Here the target is acylphosphatase from Candidatus Beckwithbacteria, possibly just one domain of it, and the binder is a nanobody. Both chains are numbered sequentially from their first residue.

Target sequence: MKIIVSGRIQGVGFRYWLKGKFMELGIDGKVWNNDDGTVGVEFSAGSDPSKKLLGMLKQGPPLARVDKVTILKE

Starting nanobody sequence: QVQLVESGGGVVQAGGSLRLSCAASGSSYTVGDMAWYRQAPGNVRRLVAAISRDGRTINYEDSVRGRFTISRDNAENTVSLQMNSLKPEDTAIYYCNVILINARRGEELISWGQGTQVTVSS

Backbone model:
């Protein structure tokens, strides 16, 4: 699954928070900053931990404002 | 694509020792921090020990401090966990964790091993 997260998400610990979720859930994943201020997220879809992570991305950490979660590839 | 190959698990009596090893291969990324986590039945996966890329920052869970030693070999991209004075409460599946870094592109990959069982009998 490949996702783009939009909002106030760079510079607010979003990638650090998300890495913590990968560790907590035991999920392989990739995270990167995009030049347009979005954050890219990629992880294996189709497991219960992966569905939980998708829900967490829609909320984000307390310091972030998540405006949009765009699924580019399932 | 990263492959993590774990070894060294098994069954041991209380007071015994085991050495876990995990080798990361197949990646063009820089191997960053490496760690061992464990998961007992019915519990979440928890950190046991972590070691920074340069080996200078090492963290242990309080219950294993003084008994377990994490080390790494950057030439072989291998992390090891020497486990001494093992107790029944150390029984768990142990997972290798590796962070891979491409700093030029701001990319980080988080990868897990498949896990190795450690069972400590009383």
């Amino acid at each position: 699954m490949k996702i783009i997260v939009s909002g106030r998400i760079q510079g607010v610990g979003f990638r650090y928070w998300l890495k913590g979720k990968f560790m907590e859930l035991g999920i392989d994943g990739k995270v990167w900053n995009n030049d347009d201020g979005t954050v890219g997220v990629e992880f294996s879809a189709g497991s219960d931990p992966s569905k939980k992570l998708l829900g967490m991305l829609k909320q984000g950490p307390p310091l972030a404002r998540v405006d949009k979660v765009t699924i580019l590839k399932e | 694509q990263v492959q993590l190959v774990e070894s060294g698990g098994g069954v041991v009596q209380a007071g015994g020792s085991l050495r876990l090893s995990c080798a990361a291969s197949g990646s063009s990324y820089t191997v960053g921090d490496m760690a061992w986590y464990r998961q007992a039945p019915g519990n979440v996966r928890r950190l046991v020990a972590a070691i920074s890329r340069d080996g200078r920052t090492i963290n242990y869970e309080d219950s294993v401090r003084g008994r377990f030693t994490i080390s790494r070999d950057n030439a072989e991209n291998t992390v090891s966990l020497q486990m001494n004075s093992l107790k029944p409460e150390d029984t768990a599946i142990y997972y290798c964790n590796v962070i891979l870094i491409n700093a030029r592109r701001g990319e980080e990959l988080i990868s897990w091993g498949q896990g190795t069982q450690v069972t400590v009998s009383s």

Every structure and every binding outcome below is a computational inference, not a laboratory observation.

The opening round makes one replacement, I110L, near the end of CDR3. Mutant I110L; the predicted target binding is greatly diminished, and the parent sequence stays as it is. In the parent, the binder's Ile110 nestles against Lys19, Phe22 and Met23 on the target's helix, while its backbone pairs with the target's Gly29. With Leu110 the model finds no dependable placement for the complex. Leucine is just as greasy and just as large, so the likely problem is shape: its branch point sits one carbon further out.

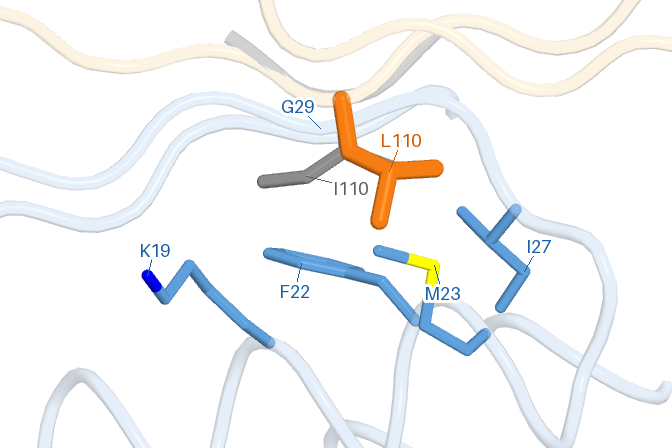
The I110L replacement, with the old side chain in gray, the new one in orange and the target's Lys19, Phe22, Met23, Ile27 and Gly29 in blue, laid onto the parent's pose. Each close-up shows one of several predicted models, with close polar atoms joined by dashes; the text goes by what most predictions agree on, which may be fewer bonds.

Next door in CDR3, the second round carries L109R. Model output for L109R: unaltered predicted binding to the target, so the parent sequence is kept. Leu109 lies against the target's Lys30, and Arg109 does the same, although both side chains are positively charged. The long carbon chain of arginine probably stands in for the leucine. Elsewhere, the binder's Asn97 loses its contact with the target's Met23, at no visible cost.

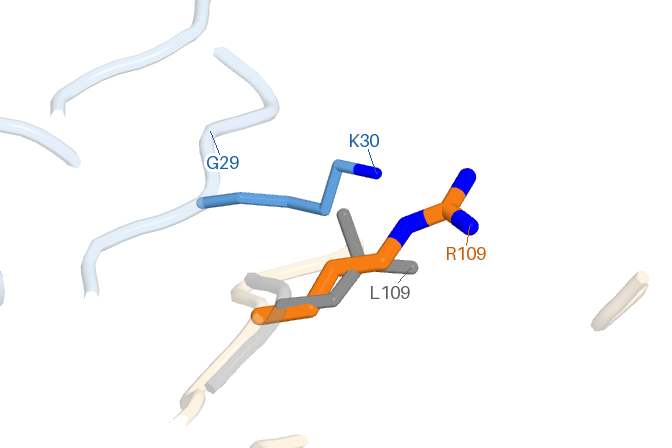
The L109R replacement beside the target's Gly29 and Lys30.

Round three returns to position 110 with I110S. Due to I110S, the interaction is predicted to be badly undermined, and the parent sequence stands. The binder's Ile110 fills a greasy spot between the target's Lys19, Phe22 and Met23; serine is small and polar, and the modelled complex no longer settles into a trustworthy arrangement. The likely reason is that serine cannot fill that spot or suit its oily surroundings.

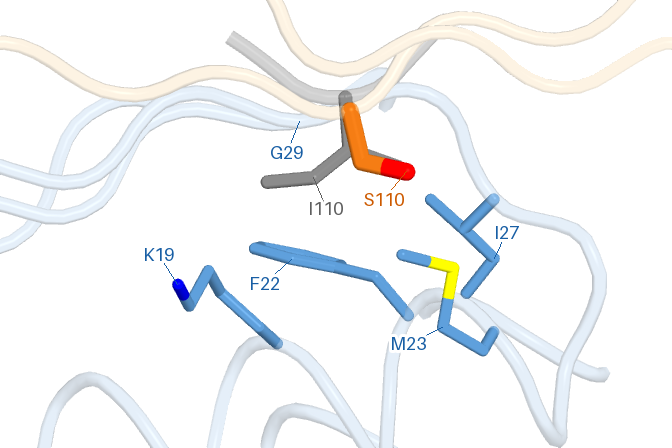
The I110S replacement laid onto the parent's pose, near the target's Lys19, Phe22, Met23, Ile27 and Gly29.

Round four is E108W, in the middle of the CDR3 stretch that runs along the target. Under E108W, predicted binding to the target is unaffected, and the parent sequence does not change. Glu108 forms a salt bridge with the target's Lys19 and pairs backbone to backbone with Val31. Trp108 keeps the backbone pairing but gives up the salt bridge, lying instead across the target's Arg15, Tyr16 and Lys19. The broad aromatic surface may repay what the lost charge costs.

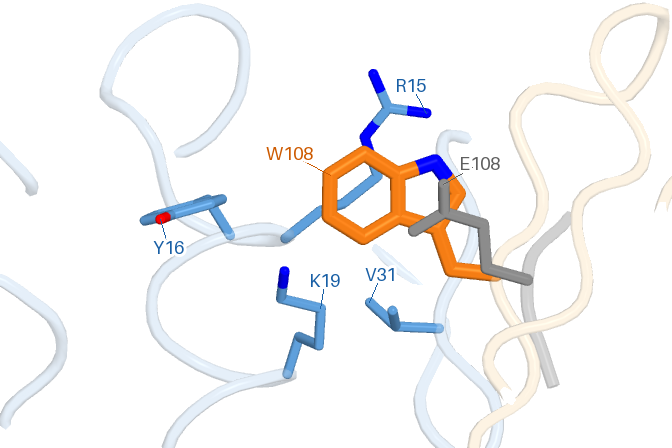
The E108W replacement beside the target's Arg15, Tyr16, Lys19 and Val31.

In round five the change moves to CDR1, with D33R. Mutant D33R; the predicted target binding is greatly enhanced, and Arg33 joins the parent sequence. Asp33 has no lasting contact with the target, and Arg33 itself only grazes Met23. The more telling change is at a distance: the binder's Glu108 now forms a salt bridge with the target's Arg15 as well as Lys19. That extra charge pairing may account for part of the gain, since the new side chain touches so little.

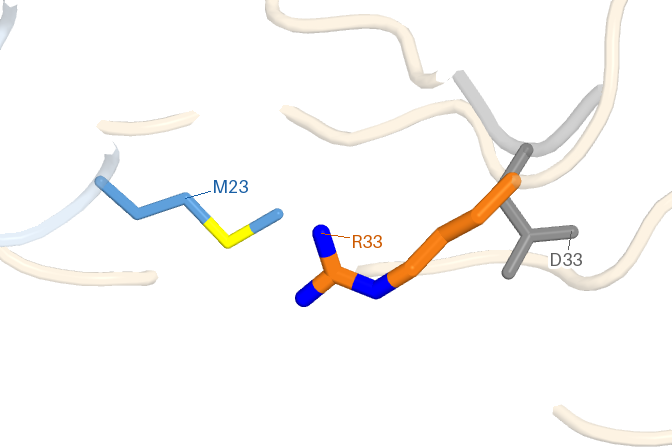
The D33R replacement near the target's Met23.

Round six tests E108S in this updated parent. Model output for E108S: impaired predicted binding to the target, a plain loss, so Glu108 remains. The glutamate bridges the target's Arg15 and Lys19; Ser108 keeps only the backbone pairing with Val31. Serine has no charge to offer the two basic residues and, unlike the tryptophan seen earlier, no bulk to lay over them, which probably explains the drop.

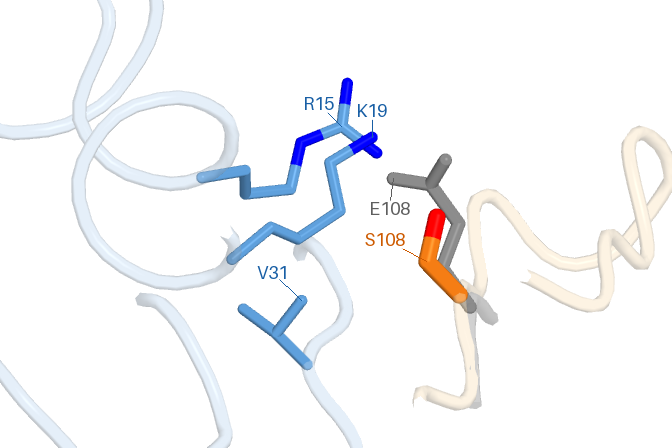
The E108S replacement beside the target's Arg15, Lys19 and Val31.

Round seven is G106T, further back in CDR3. Due to G106T, the interaction is predicted to be plainly reinforced, and Thr106 is carried forward. Gly106 makes only faint contacts with the target's Arg15, Val31, Trp32 and Asn33. Thr106 gains a backbone-to-backbone hydrogen bond with Asn33. Glycine is the most flexible residue, so threonine may help by holding the loop in a more extended form.

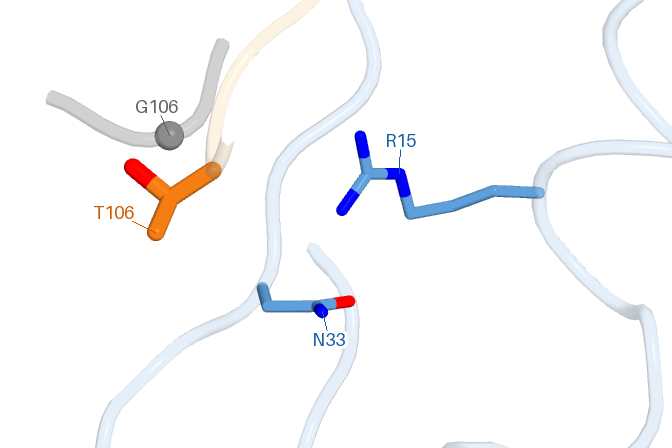
The G106T replacement beside the target's Arg15 and Asn33.

Three CDR3 replacements arrive together in round eight: R105Y, T106V and E107Y. Under this trio, predicted binding to the target is far worse, and the parent sequence is retained. Before the change, Arg105 brushes the target's Arg15, Thr106 pairs with Asn33, and Glu107 rests on Lys30 and Trp32 while forming a salt bridge with Lys30. Afterwards no reliable interface emerges. Losing the negative charge at 107 could well hurt, but the three changes cannot be separated.

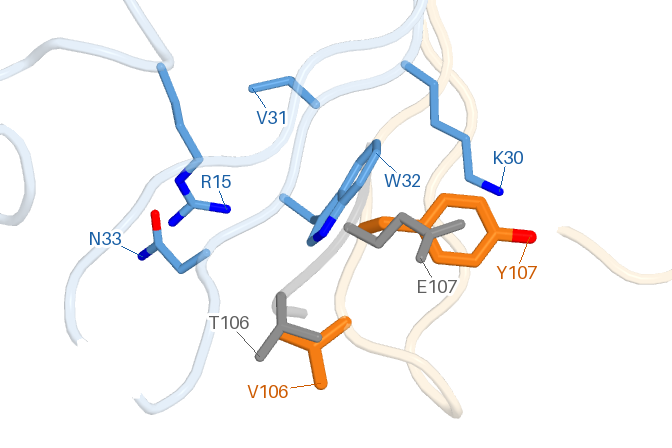
The E107Y and T106V replacements near the target's Arg15, Lys30, Val31, Trp32 and Asn33.

Round nine is another trio: R105W, E108D and L109H. Mutant R105W, E108D, L109H; the predicted target binding is greatly diminished, and none of the three is adopted. The parent has Arg105 lightly touching the target's Arg15, Glu108 bridging Arg15 and Lys19, and Leu109 against Lys30. The variant yields no interface worth trusting. Aspartate preserves the negative charge at 108, so suspicion falls more on the other two, though nothing here proves it.

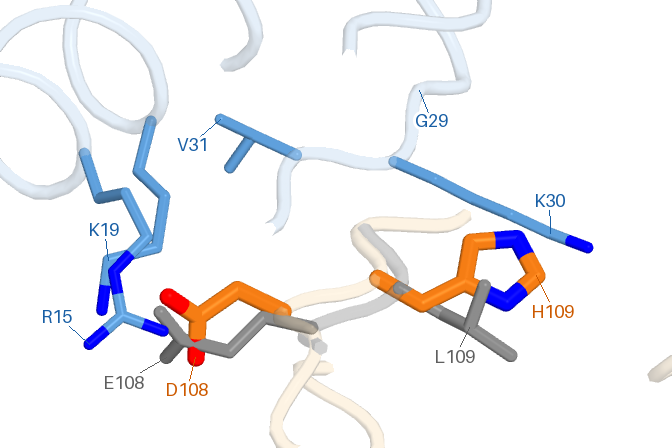
The E108D and L109H replacements near the target's Arg15, Lys19, Gly29, Lys30 and Val31.

Round ten combines L100F, E108D and L109I. Model output for the combination: improved predicted binding to the target, by a plain margin, and all three enter the parent sequence. The contacts barely move. Asp108 keeps both salt bridges, to the target's Arg15 and Lys19, and the backbone pairing with Val31; Ile109 still lies on Lys30; residue 100 has no steady target contact before or after. The contacts therefore don't explain the gain, and the credit stays shared.

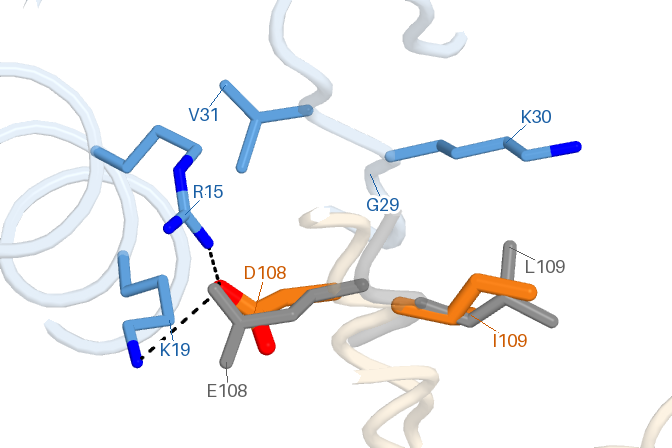
The E108D and L109I replacements beside the target's Arg15, Lys19, Gly29, Lys30 and Val31.

Round eleven changes three neighbors: E107H, D108N and I109V. Due to these replacements, the interaction is predicted to be severely undermined, and the parent sequence holds. His107 still rests on the target's Trp32 but loses the contact and salt bridge with Lys30. Asn108 stays against Lys19 and paired with Val31, yet bridges neither Arg15 nor Lys19. Val109 still touches Lys30, and the backbone of Thr106 picks up a hydrogen bond to Arg15. The loss of negative charge facing three basic residues is the likeliest cause, though the shares are unknown.

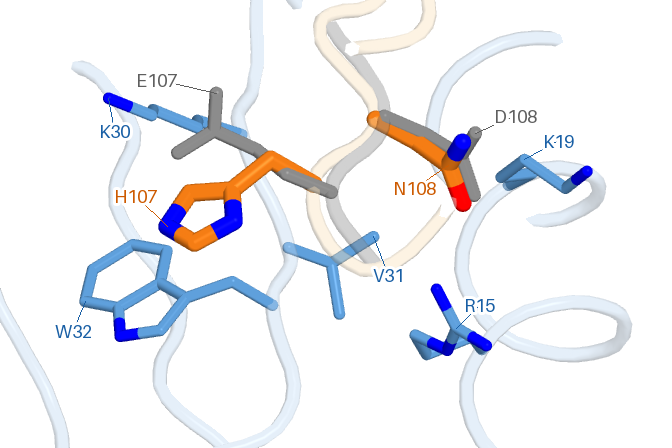
The D108N and E107H replacements beside the target's Arg15, Lys19, Lys30, Val31 and Trp32.

Round twelve is a single replacement, I109L, which restores the original residue at that position. Under I109L, predicted binding to the target is far worse, and Ile109 stays. Ile109 lies on the target's Lys30; with Leu109 the model cannot commit to a binding arrangement. Leucine served here in earlier parents, so the requirement seems to depend on its neighbors, now Phe100 and Asp108. The contacts alone don't show why.

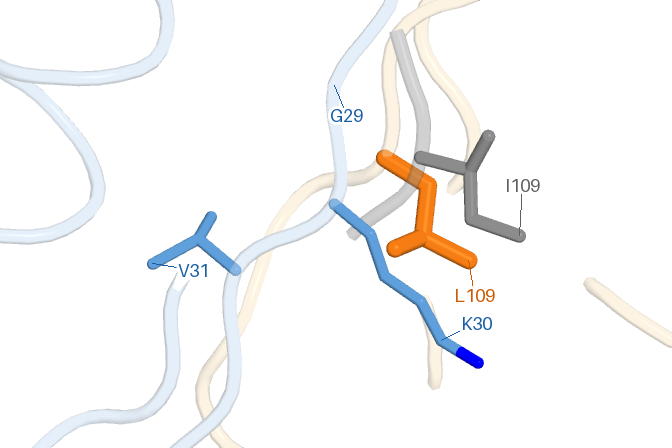
The I109L replacement laid onto the parent's pose, near the target's Gly29, Lys30 and Val31.

Round thirteen groups I99S, I109M and S111G, all in CDR3. Mutant I99S, I109M, S111G; the predicted target binding is greatly diminished, leaving the parent sequence in place. In the parent, Ile99 covers the target's Lys19 and Met23, Ile109 lies on Lys30, and Ser111 skims Asp28. The modelled complex loses any convincing pose. Two greasy contacts are altered at once, which may be too much, but no single change can be blamed.

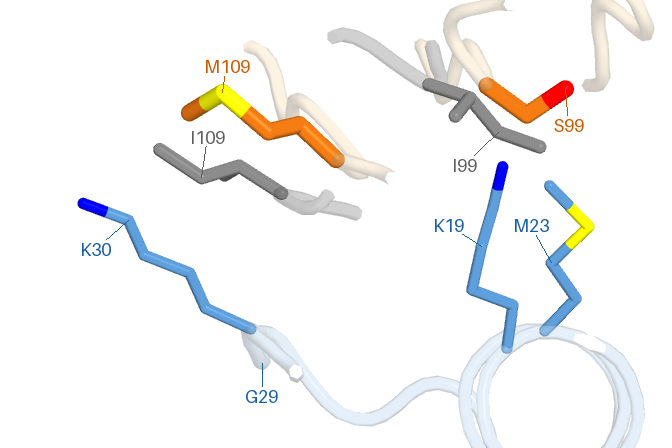
The I99S and I109M replacements near the target's Lys19, Met23, Gly29 and Lys30.

Round fourteen isolates position 99 with I99T. Model output for I99T: unaltered predicted binding to the target, and the parent sequence keeps its isoleucine. Thr99 has only a light touch on the target's Lys19 and Met23, where Ile99 sits firmly. Meanwhile the binder's Arg33 and Ile110 both move into contact with Met23, which may make up for the smaller, more polar side chain.

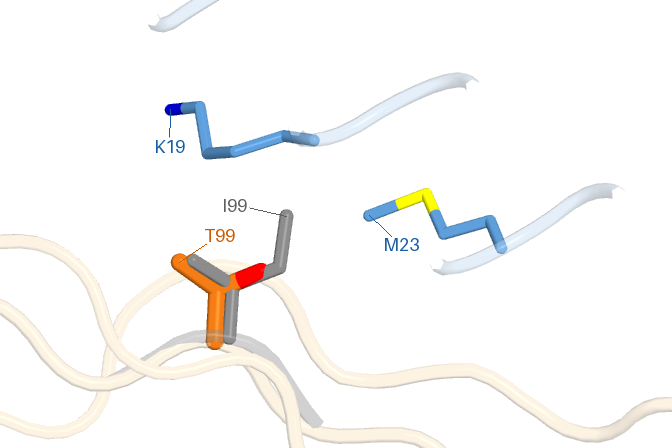
The I99T replacement beside the target's Lys19 and Met23.

Round fifteen is I110F. Due to I110F, the interaction is predicted to be severely undermined, so Ile110 remains. Phe110 still reaches the target's Lys19 and Phe22, adds Val31, and keeps the backbone pairing with Gly29. Thr106 also gains a backbone hydrogen bond to Arg15. However, Asp108 loses both its contact and its salt bridge with Lys19. The larger ring probably fits only by disturbing its neighbor.

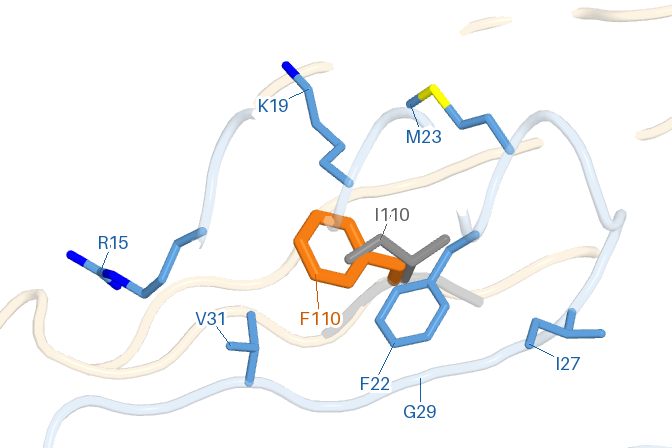
The I110F replacement near the target's Arg15, Lys19, Phe22, Met23, Ile27, Gly29 and Val31.

Round sixteen is I109Y on its own. Under I109Y, predicted binding to the target is far worse, and the parent sequence is unchanged. The compact Ile109 lies on the target's Lys30; with the bulkier, aromatic Tyr109, no credible docking arrangement appears. Size is a plausible culprit.

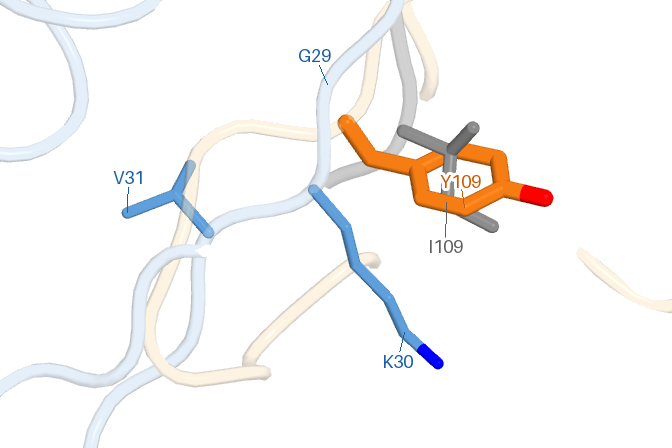
The I109Y replacement laid onto the parent's pose, near the target's Gly29, Lys30 and Val31.

Round seventeen joins E107D, D108G and I109Y. Mutant E107D, D108G, I109Y; the predicted target binding is greatly diminished, and the parent sequence stands. Asp107 swaps the salt bridge with the target's Lys30 for one with Arg15, stays on Trp32, and its side chain bonds to the backbone of Asn33. Gly108 keeps the pairing with Val31 but has no side chain to bridge Arg15 or Lys19. Tyr109 does touch Lys30, and the binder's Tyr29 bonds to it; Tyr37 and Asn97 reach Met23. Against that, Ile99 loses Lys19 and Met23, and Thr106 loses its pairing with Asn33. The new contacts apparently don't compensate, though the blame can't be divided.

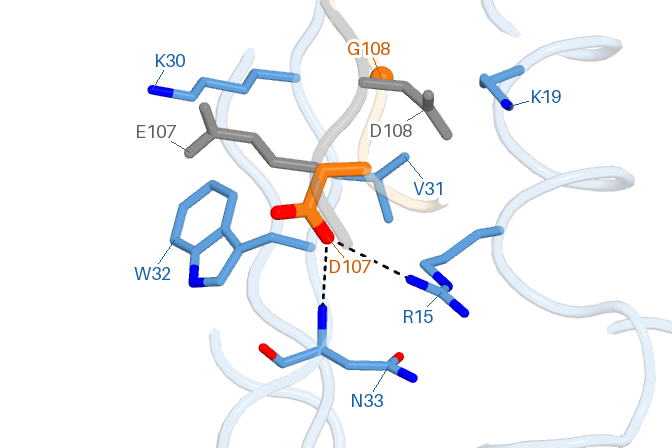
The E107D and D108G replacements beside the target's Arg15, Lys19, Lys30, Val31, Trp32 and Asn33.

The best design is therefore the parent that came out of round ten, carrying D33R, L100F, G106T, E108D and L109I. It is predicted to bind far better than the starting nanobody, with a confidently modelled interface.

Final nanobody sequence: QVQLVESGGGVVQAGGSLRLSCAASGSSYTVGRMAWYRQAPGNVRRLVAAISRDGRTINYEDSVRGRFTISRDNAENTVSLQMNSLKPEDTAIYYCNVIFINARRTEDIISWGQGTQVTVSS

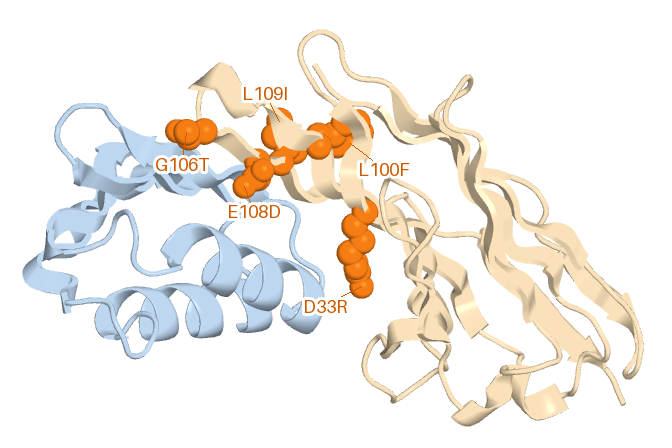
The whole complex, with the target in pale blue, the nanobody in pale orange and the side chains that differ from the start shown as orange spheres.

What does this target want from a binder? The predictions favor a CDR3 that runs along the target's strand from Gly29 to Asn33 while its side chains reach the helix carrying Arg15, Lys19, Phe22 and Met23. Position 110 is the strictest: keep isoleucine, since leucine, serine and phenylalanine each fail badly alone. At 108, favor a negative charge facing Arg15 and Lys19. Serine alone is worse, and asparagine and glycine appear only in failing groups; tryptophan broke even, but only in the starting design.

Position 109 depends on context. Leucine and arginine were acceptable early on, but with Phe100 and Asp108 present, isoleucine is favored, and leucine or tyrosine alone is heavily penalized. At 107, glutamate suits Lys30 and Trp32, though its replacements were only seen in groups. Threonine at 106 is favored over glycine, and arginine at 33 over aspartate, even with little direct contact. Position 99 tolerates threonine. The framework's Trp112, which covers Met23, Gly26, Ile27 and Asp28 and hydrogen-bonds to Ile27 and Asp28, was never varied, so keeping it is the cautious choice. Above all, avoid stripping negative charge from the stretch facing the basic residues, and don't assume that a similar greasy side chain will fit, or that more contacts mean better predicted binding.